The target is a transcriptional regulator of the LysR family.

Target sequence: MFDWEDLRHFSAFSSAGSLSAAAKTLGVDHATVARRIASLEASLQLKLVDRRPRAYALTHEGQRVAELAEQMAMSSFALEHFASAGQQTVEGEVVLSAPPALLGSIIARRLGELYQRYPQLRLKLVGSKSKASLVRREADISIALARPTEPTLVVSLLGHLDYRLYASPGYLASATVRRYIGYDESQARSPQQQWLNLQAGQQPFALHSNDLRIQAQACAGGIGIACLPAFMAQEHGLKEAGSAQQTMSIEIWLAVHEDVRATPRIKAVTDFLQQQVRPLLRL

Starting binder sequence: SLERAERRMEDAAGDNKRTYRDFMRADRRDFRDPSPRNRRRAASAASRLLRAMSRFFREFERFERALNQ

The two are predicted to dock like this:
Amino acid sequence: MFDWEDLRHFSAFSSAGSLSAAAKTLGVDHATVARRIASLEASLQLKLVDRRPRAYALTHEGQRVAELAEQMAMSSFALEHFASAGQQTVEGEVVLSAPPALLGSIIARRLGELYQRYPQLRLKLVGSKSKASLVRREADISIALARPTEPTLVVSLLGHLDYRLYASPGYLASATVRRYIGYDESQARSPQQQWLNLQAGQQPFALHSNDLRIQAQACAGGIGIACLPAFMAQEHGLKEAGSAQQTMSIEIWLAVHEDVRATPRIKAVTDFLQQQVRPLLRL
Amino acid sequence: SLERAERRMEDAAGDNKRTYRDFMRADRRDFRDPSPRNRRRAASAASRLLRAMSRFFREFERFERALNQ
């Protein structure tokens, strides 16, 4: 009977093209790889590798066995990761990049349930509206305010944020001049800021900030009208300052690279986002 | 016979490849459009893949034994 580990070592050799490269991938010395290949050949009574100098080449039988071994490995990997919630310890670091307002108001307060289920998980939360850190492989998962189009990414719509105009009750009761609170130059081309500029027209801005949470706090302080999602307005006791027609919606997209989507720790976090956070957003 | 064992192994490998593709498609669909229905479809496809993989391993072992006779 053949040993699965021998077949796995042979599959790594076939894929890597050399004993040294396969050994590096497997975390063993290349003598171990050579020994396991020879053991597999003995088990199958087949020559899988032509051992002429320098570049071990697959025989015809070796190439056929390599194809079968790859199928077994791919199927085993897919099933192990699909069943990981019930059969493997989910552990390790996951870097989630998401808009700071979503991290602070929606995601972070829900993490207790995730950590009860996966106590060995370690999250790093990075505030960003951009998918750039995901594209550079610095983040594992991104939540973006526009649908990513890169071909290596798989994406899922989480929902919508409806932005409206809000002010404090005191400002609405007493203000004689409408003043606005918006983003600075760092977000001048964002859909939110461009829309807000149209709503403001010629009316002045009282404050600019690169952080929506700062804008919401200033709005609560009664200095002007801010463009905010409803959840932030509710957190700060703000009231609608515009008409129902003055609404701007932004799609919220979850994205990961397809080649790592099935990794147990990454899948645990994406499942959490889709099962526990997605229902809190408008579809 | 050896020829019969080889044919059975090849049939099992083909079935494993098809069920793998079906599972990967169903799992990706559930990621893109999450629902209880799509999750059940992915779970059903995973069960079929598990059975196909188990059969593939058994037929490979039978083929190995036939080689040693």

Every structure and effect reported here is computed rather than measured.

The first variant examined is F31D/F60L, and its predicted binding is diminished relative to the starting design, which remains the baseline. Binder Phe31, in the first helix, lies against a target patch that includes Val154, Leu254 and Val256, while Phe60, in the second, meets target Phe2, Leu44, Leu68 and Met72. The variant cannot be placed reliably. A charge in the first patch or a smaller side chain in the second could be responsible.

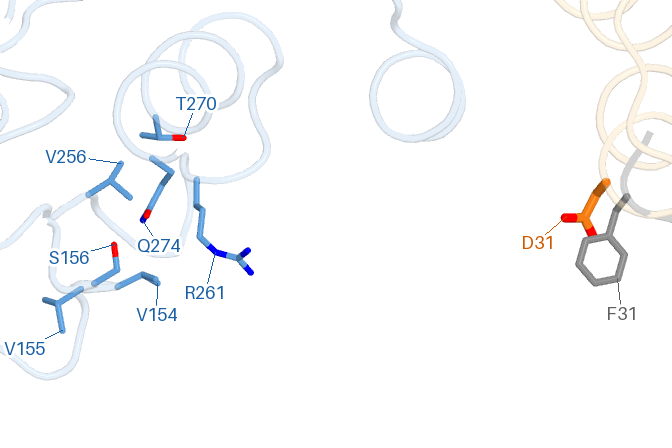
The F31D site with target Val154, Ser156, Val256 and Arg261, showing the old side chain in gray, the new one in orange and target residues in blue. Throughout, dashed lines are the polar contacts of just the one model drawn; a bond that most other predictions lack is treated as absent in the text.

With M9Y installed, the design is predicted to be an equivalent binder, and the mutation is not kept. Met9 in the binder's first helix rests on target Leu68, whereas tyrosine only grazes Leu68 and Arg64. Elsewhere, binder Glu64 gains a salt bridge to target Arg64 and binder Asp27 loses one to target Lys267, so small gains and losses may cancel.

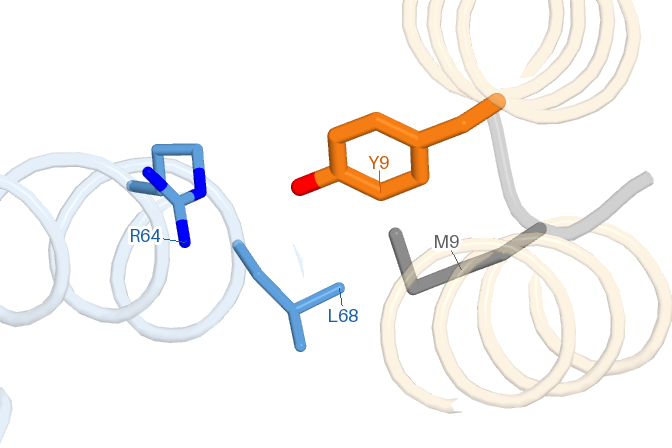
The M9Y site with target Arg64 and Leu68.

Were the binder to take on K17M/M24L, the expected result would be a loss of binding, so the baseline stands. In its first helix, Lys17 lies against target Gln71 and Met24 scarcely reaches target Ala78. No dependable model of the new complex emerges, and these modest contacts do not explain the loss.

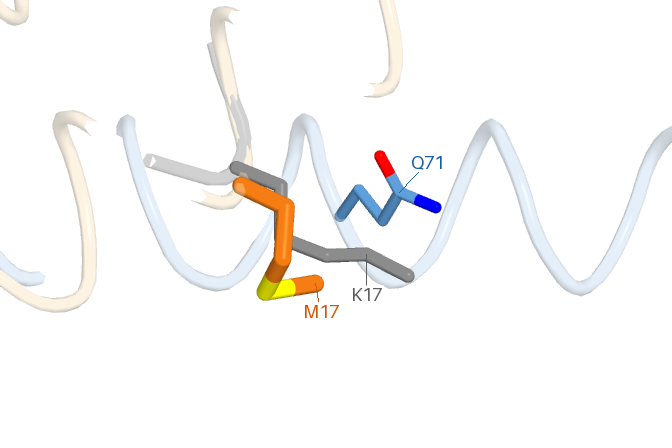
The K17M site with target Gln71.

If the binder is given N16Q, it is predicted to bind no differently, and Asn16 is retained. This first-helix residue forms a hydrogen bond to target Ser75. Glutamine, one methylene longer, bonds instead to the backbone of target Gln71 and lies against Gln71 and Met72, apparently an even exchange.

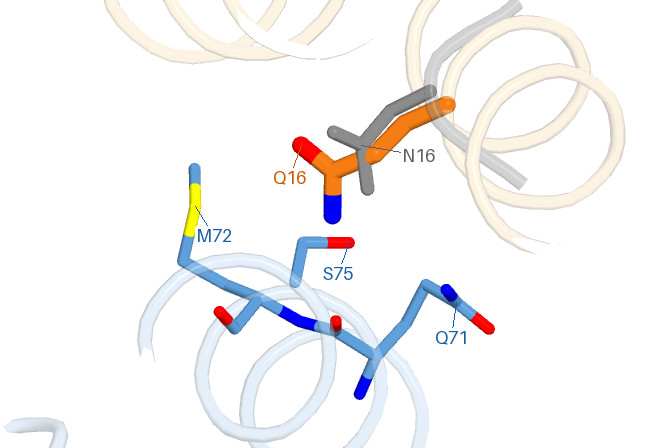
The N16Q site with target Gln71, Met72 and Ser75.

Here M53L is examined. Predicted binding is greatly enhanced, and the variant becomes the baseline. Met53, in the binder's second helix, contacts target Ser75, Ser76 and Leu79; leucine keeps both serines and trades Leu79 for Met72. A less flexible hydrophobic side chain that engages Met72 may fit this stretch of target helix better. The gain comes although binder Lys17 loosens from target Gln71 and binder Asp27 loses its salt bridge to target Lys267.

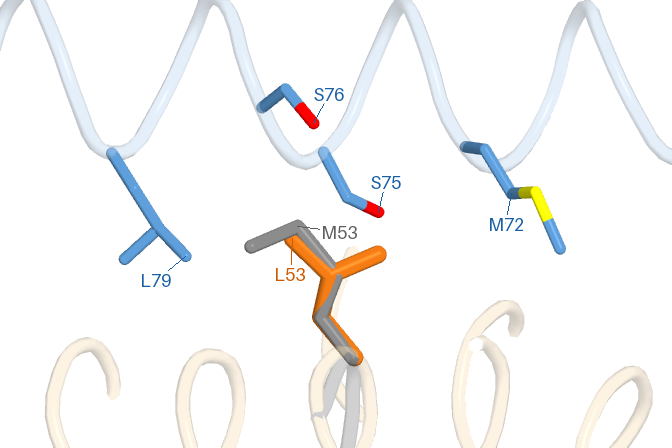
The M53L site with target Met72, Ser75, Ser76 and Leu79.

With L49R installed, the design is modelled as a far inferior binder and is set aside. Leu49, one helical turn from binder position 53, sits against target Ser75 and Leu79. Arginine leaves the binder without a well-defined placement, plausibly because a long, charged side chain is costly to bury beside Leu79.

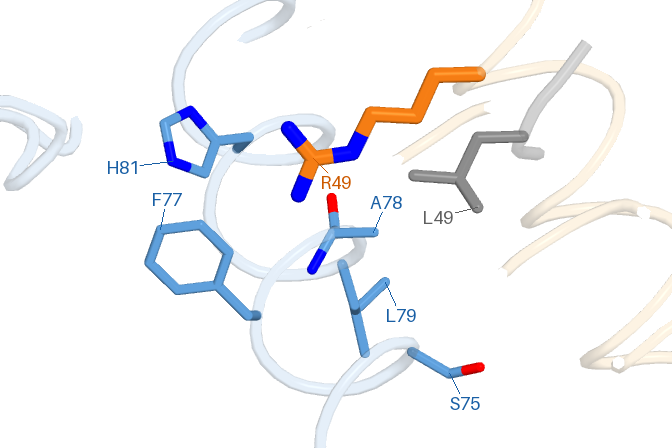
The L49R site with target Ser75, Ala78 and Leu79.

Adopting K17R/L53M would bring a predicted loss of binding, so neither mutation is carried forward. Binder Arg17 forms a hydrogen bond to target Gln71, which lysine only brushed. Met53, however, shifts from target Met72 back to Leu79, and binder Leu49 loses target Ser75. Given the effect of M53L alone, its reversal is the likely cause.

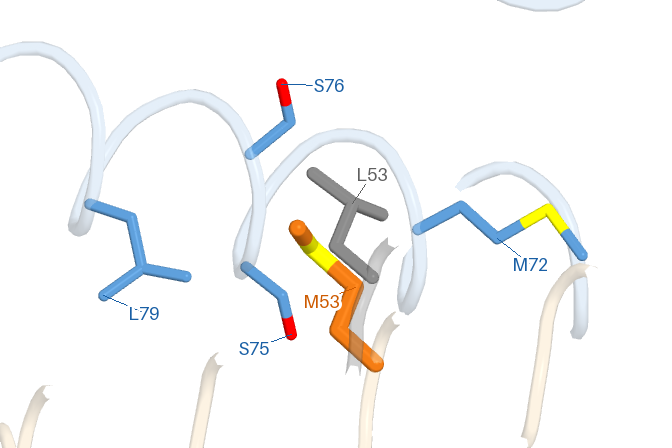
The L53M site with target Met72, Ser75, Ser76 and Leu79.

Given A13L/D27L, the binder is expected to bind far worse, and the baseline is unchanged. In the first helix, Ala13 lies at the edge of contact with target Leu68 and Gln71, and Asp27 forms a salt bridge with target Arg261. The variant has no trustworthy bound model. Crowding at position 13 and removal of the charge pair are both possible causes.

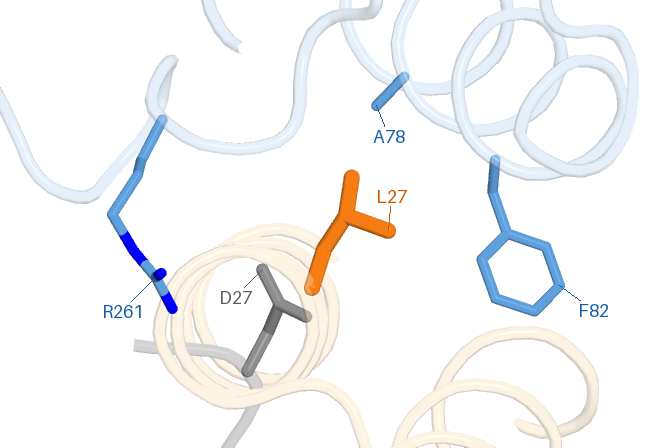
The D27L site with target Ala78, Phe82 and Arg261.

The pair F57M/E64A is examined next. It enhances predicted binding and becomes the baseline. In the binder's second helix, Met57 preserves the contacts of phenylalanine with target Trp4 and Met72. Ala64 gives up the glutamate's hydrogen bonds to target Ser43 and the backbone of Met1 and Phe2, keeping only contact with Leu44, while binder Phe60 moves from target Leu7 to Val65. Removing a charge beside Leu44 may help, as may a more adaptable side chain at 57, but the two effects are not separated.

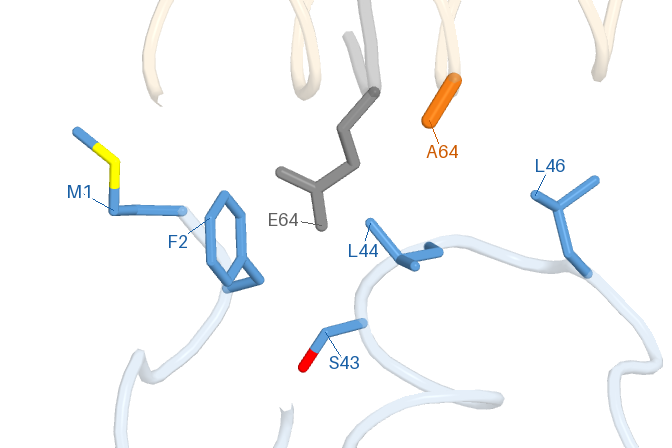
The E64A site with target Met1, Phe2, Ser43 and Leu44.

With E6Y/N16H in place, the design is predicted to be a much poorer binder and is dropped. In the first helix, Glu6 forms a salt bridge with target Arg64, which tyrosine hardly reaches. Binder His16 keeps the hydrogen bond to target Ser75 and adds contact with Gln71. The lost charge pair is the more visible cost, although the bulkier histidine cannot be excluded.

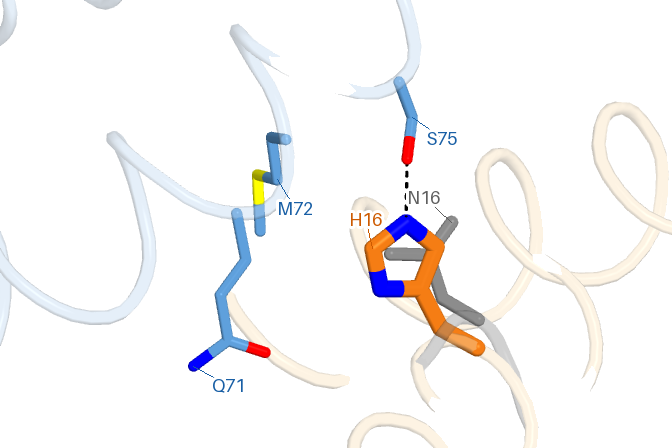
The N16H site with target Gln71, Met72 and Ser75.

Were the binder to acquire A64R, the computed result would be weaker binding, so alanine stays. The arginine touches target Ser43 as well as Leu44, but binder Met57, Phe60 and Glu61 lose their packing against target Met72, Val65 and Phe2, respectively. A long, charged residue here appears to unsettle the preceding turns of the helix.

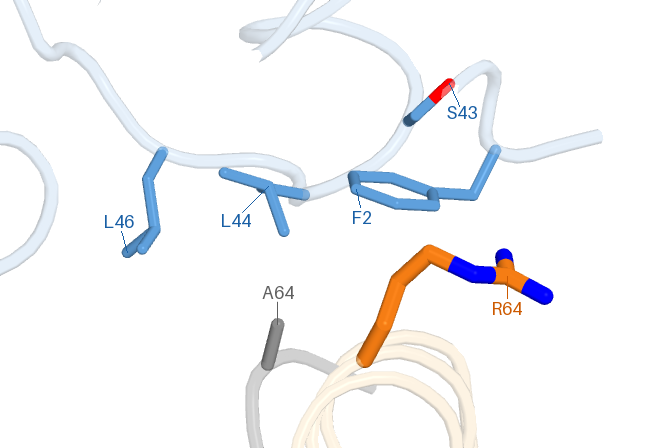
The A64R site with target Phe2, Ser43, Leu44 and Leu46.

If the binder receives F31L/F63W, it is predicted to bind better, and both mutations enter the baseline. Binder Phe63, in the second helix, only skims target Arg64, whereas the larger tryptophan lies across Arg64, Val65 and Leu68. Leu31 makes no consistent contact, abandoning the target patch around Val154 and Val256, and binder Arg28 loses both a salt bridge to target Glu258 and a close approach to the like charge of Arg261. The added indole surface is a plausible source of the gain, though it is not tested alone.

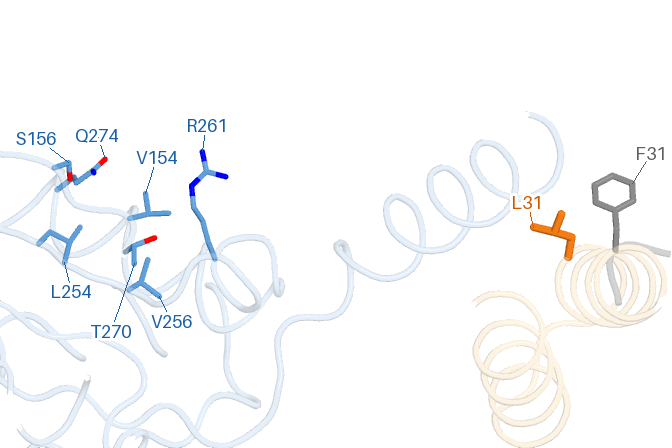
The F31L site with target Val154, Ser156, Leu254 and Val256.

Here Y20N/A42V is examined. Predicted binding is essentially unaffected, and the pair is not retained. Tyr20 in the binder's first helix covers target Met74, Ser75 and Ala78, with which asparagine makes only glancing contact. In the second helix, Val42 meets target Phe82 as alanine did, while binder Arg39 loses that contact. Either the tyrosine contributes little or valine compensates for it.

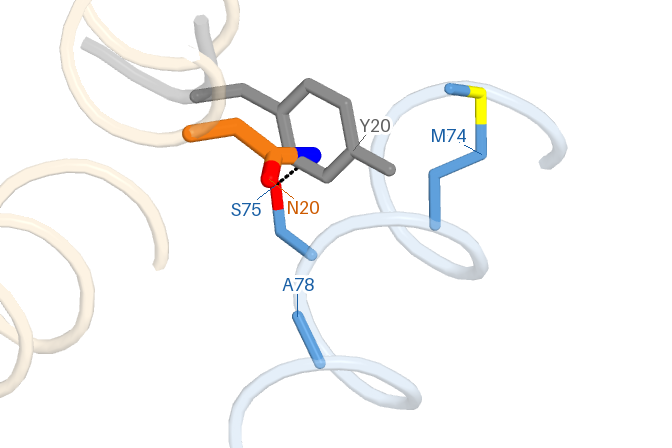
The Y20N site with target Met74, Ser75 and Ala78.

Carrying R39L/L49I, the design is expected to be an equivalent binder, and the baseline holds. Both second-helix positions keep their partners: target Phe82 for residue 39, and target Ser75 and Leu79 for residue 49. Leucine presumably stands in for the aliphatic part of arginine, while isoleucine preserves the size and hydrophobicity of Leu49.

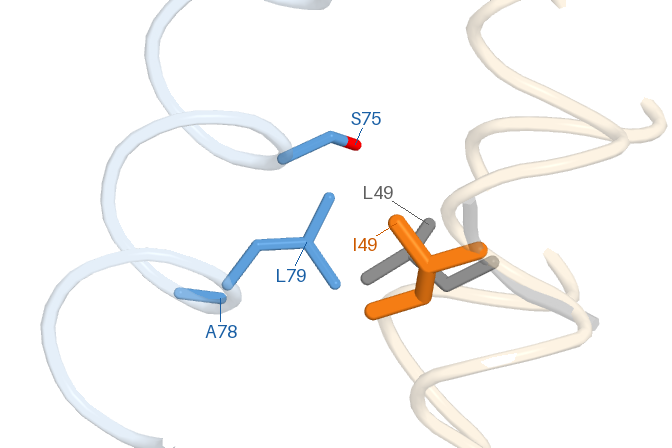
The L49I site with target Ser75, Ala78 and Leu79, the old binder superimposed on the new pose.

Taking on L49Y/A64W would cause a large predicted loss of binding, and the variant is discarded. In the baseline, Leu49 rests on target Ser75 and Leu79, and Ala64 on target Leu44. With aromatic rings at both positions, the binder's placement becomes uncertain. Excess bulk would be consistent with the losses for arginine at each site, but either ring or both could be at fault.

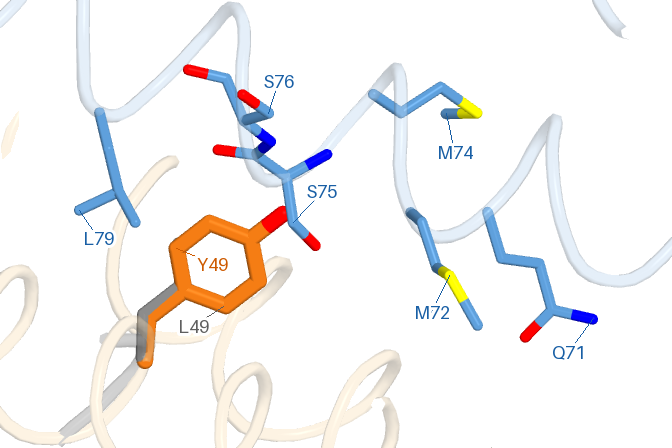
The L49Y site with target Met72, Ser75 and Leu79, the variant superimposed on the earlier design's pose.

If the binder is given L53F, it is modelled to bind about as well as before, and leucine is kept. Phenylalanine retains target Met72, Ser75 and Ser76 and also reaches Leu79. That addition may be offset as binder Arg39, Leu49 and Met57 lose target Phe82, Ser75 and Trp4, respectively. Leucine and phenylalanine share the Met72 contact that methionine lacks at this position, which supports its importance.

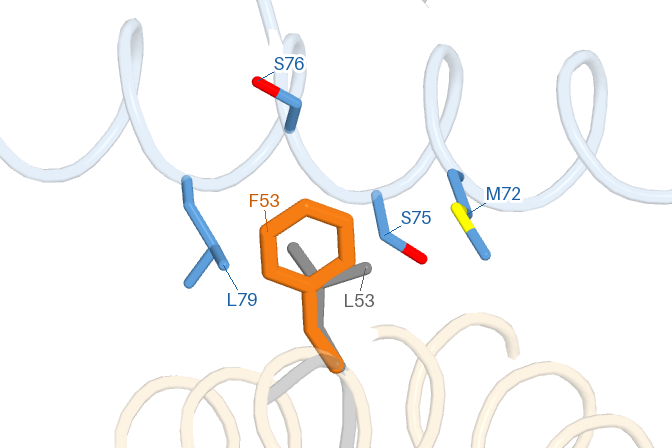
The L53F site with target Met72, Ser75, Ser76 and Leu79, the old binder superimposed on the new pose.

When L49S/E61F is examined, predicted binding is little changed, and the baseline is retained. Binder Ser49 keeps target Leu79 but loses Ser75. In the same helix, Phe61 forfeits the glutamate's hydrogen bonds to the backbone of target Met1 and Phe2, yet still lies against both and adds Leu44. New hydrogen bonds from the backbone of binder Ala13 to target Gln71, and from binder Arg65 to target Gln45, may help balance the losses.

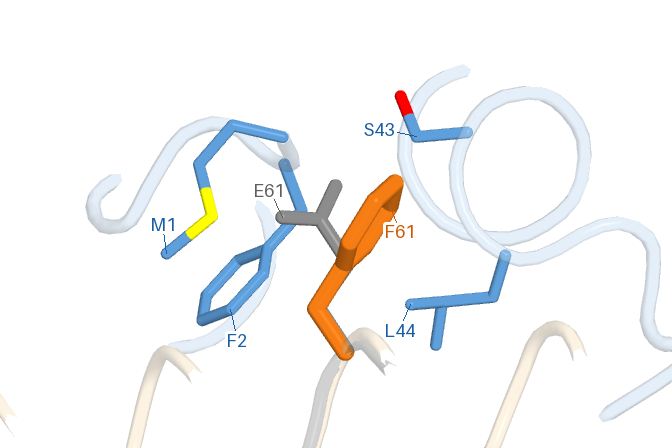
The E61F site with target Met1, Phe2, Ser43 and Leu44, the old binder superimposed on the new pose.

The best design overall carries F31L/M53L/F57M/F63W/E64A and is predicted to bind far better than the start, with a confidently modelled interface.

Its sequence is: SLERAERRMEDAAGDNKRTYRDFMRADRRDLRDPSPRNRRRAASAASRLLRALSRFMREFERWARALNQ

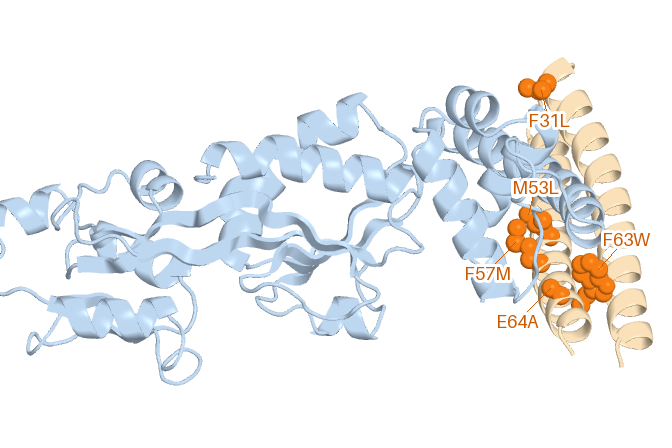
The final complex, with the target in pale blue, the binder in pale orange and side chains that differ from the start as orange spheres.

The predictions favor a binder whose second helix presents a hydrophobic face to the target's helical surface from Arg64 to Phe82. The clearest preference is at binder position 53, where leucine or phenylalanine reaches target Met72. Binder Phe56, Met57 and Phe60 continue this face over target Leu68, Met72, Phe2 and Trp4, while alanines 42, 43 and 46 accommodate target Phe82. A large aromatic residue at 63, against target Arg64, Val65 and Leu68, and a small one at 64, against target Leu44, are also favored, although each arrives with a second mutation.

Polar contacts flank this face: binder Glu10 pairs with target Arg64, Asn16 bonds to target Ser75, and Glu61 to the target's N-terminal backbone. Glutamine serves equally at 16, and binder positions 20, 39, 42 and 61 accept substitution in the pairs tested. The separate target patch around Val154 appears dispensable, at least with Trp63 present.

The predictions disfavor methionine at binder position 53 and arginine at 49 or 64. Position 49 is best kept uncharged and no larger than leucine. On the weaker evidence of paired mutations, they also argue against placing large rings at both 49 and 64, and for caution in removing the binder's acidic residues at 6 and 27.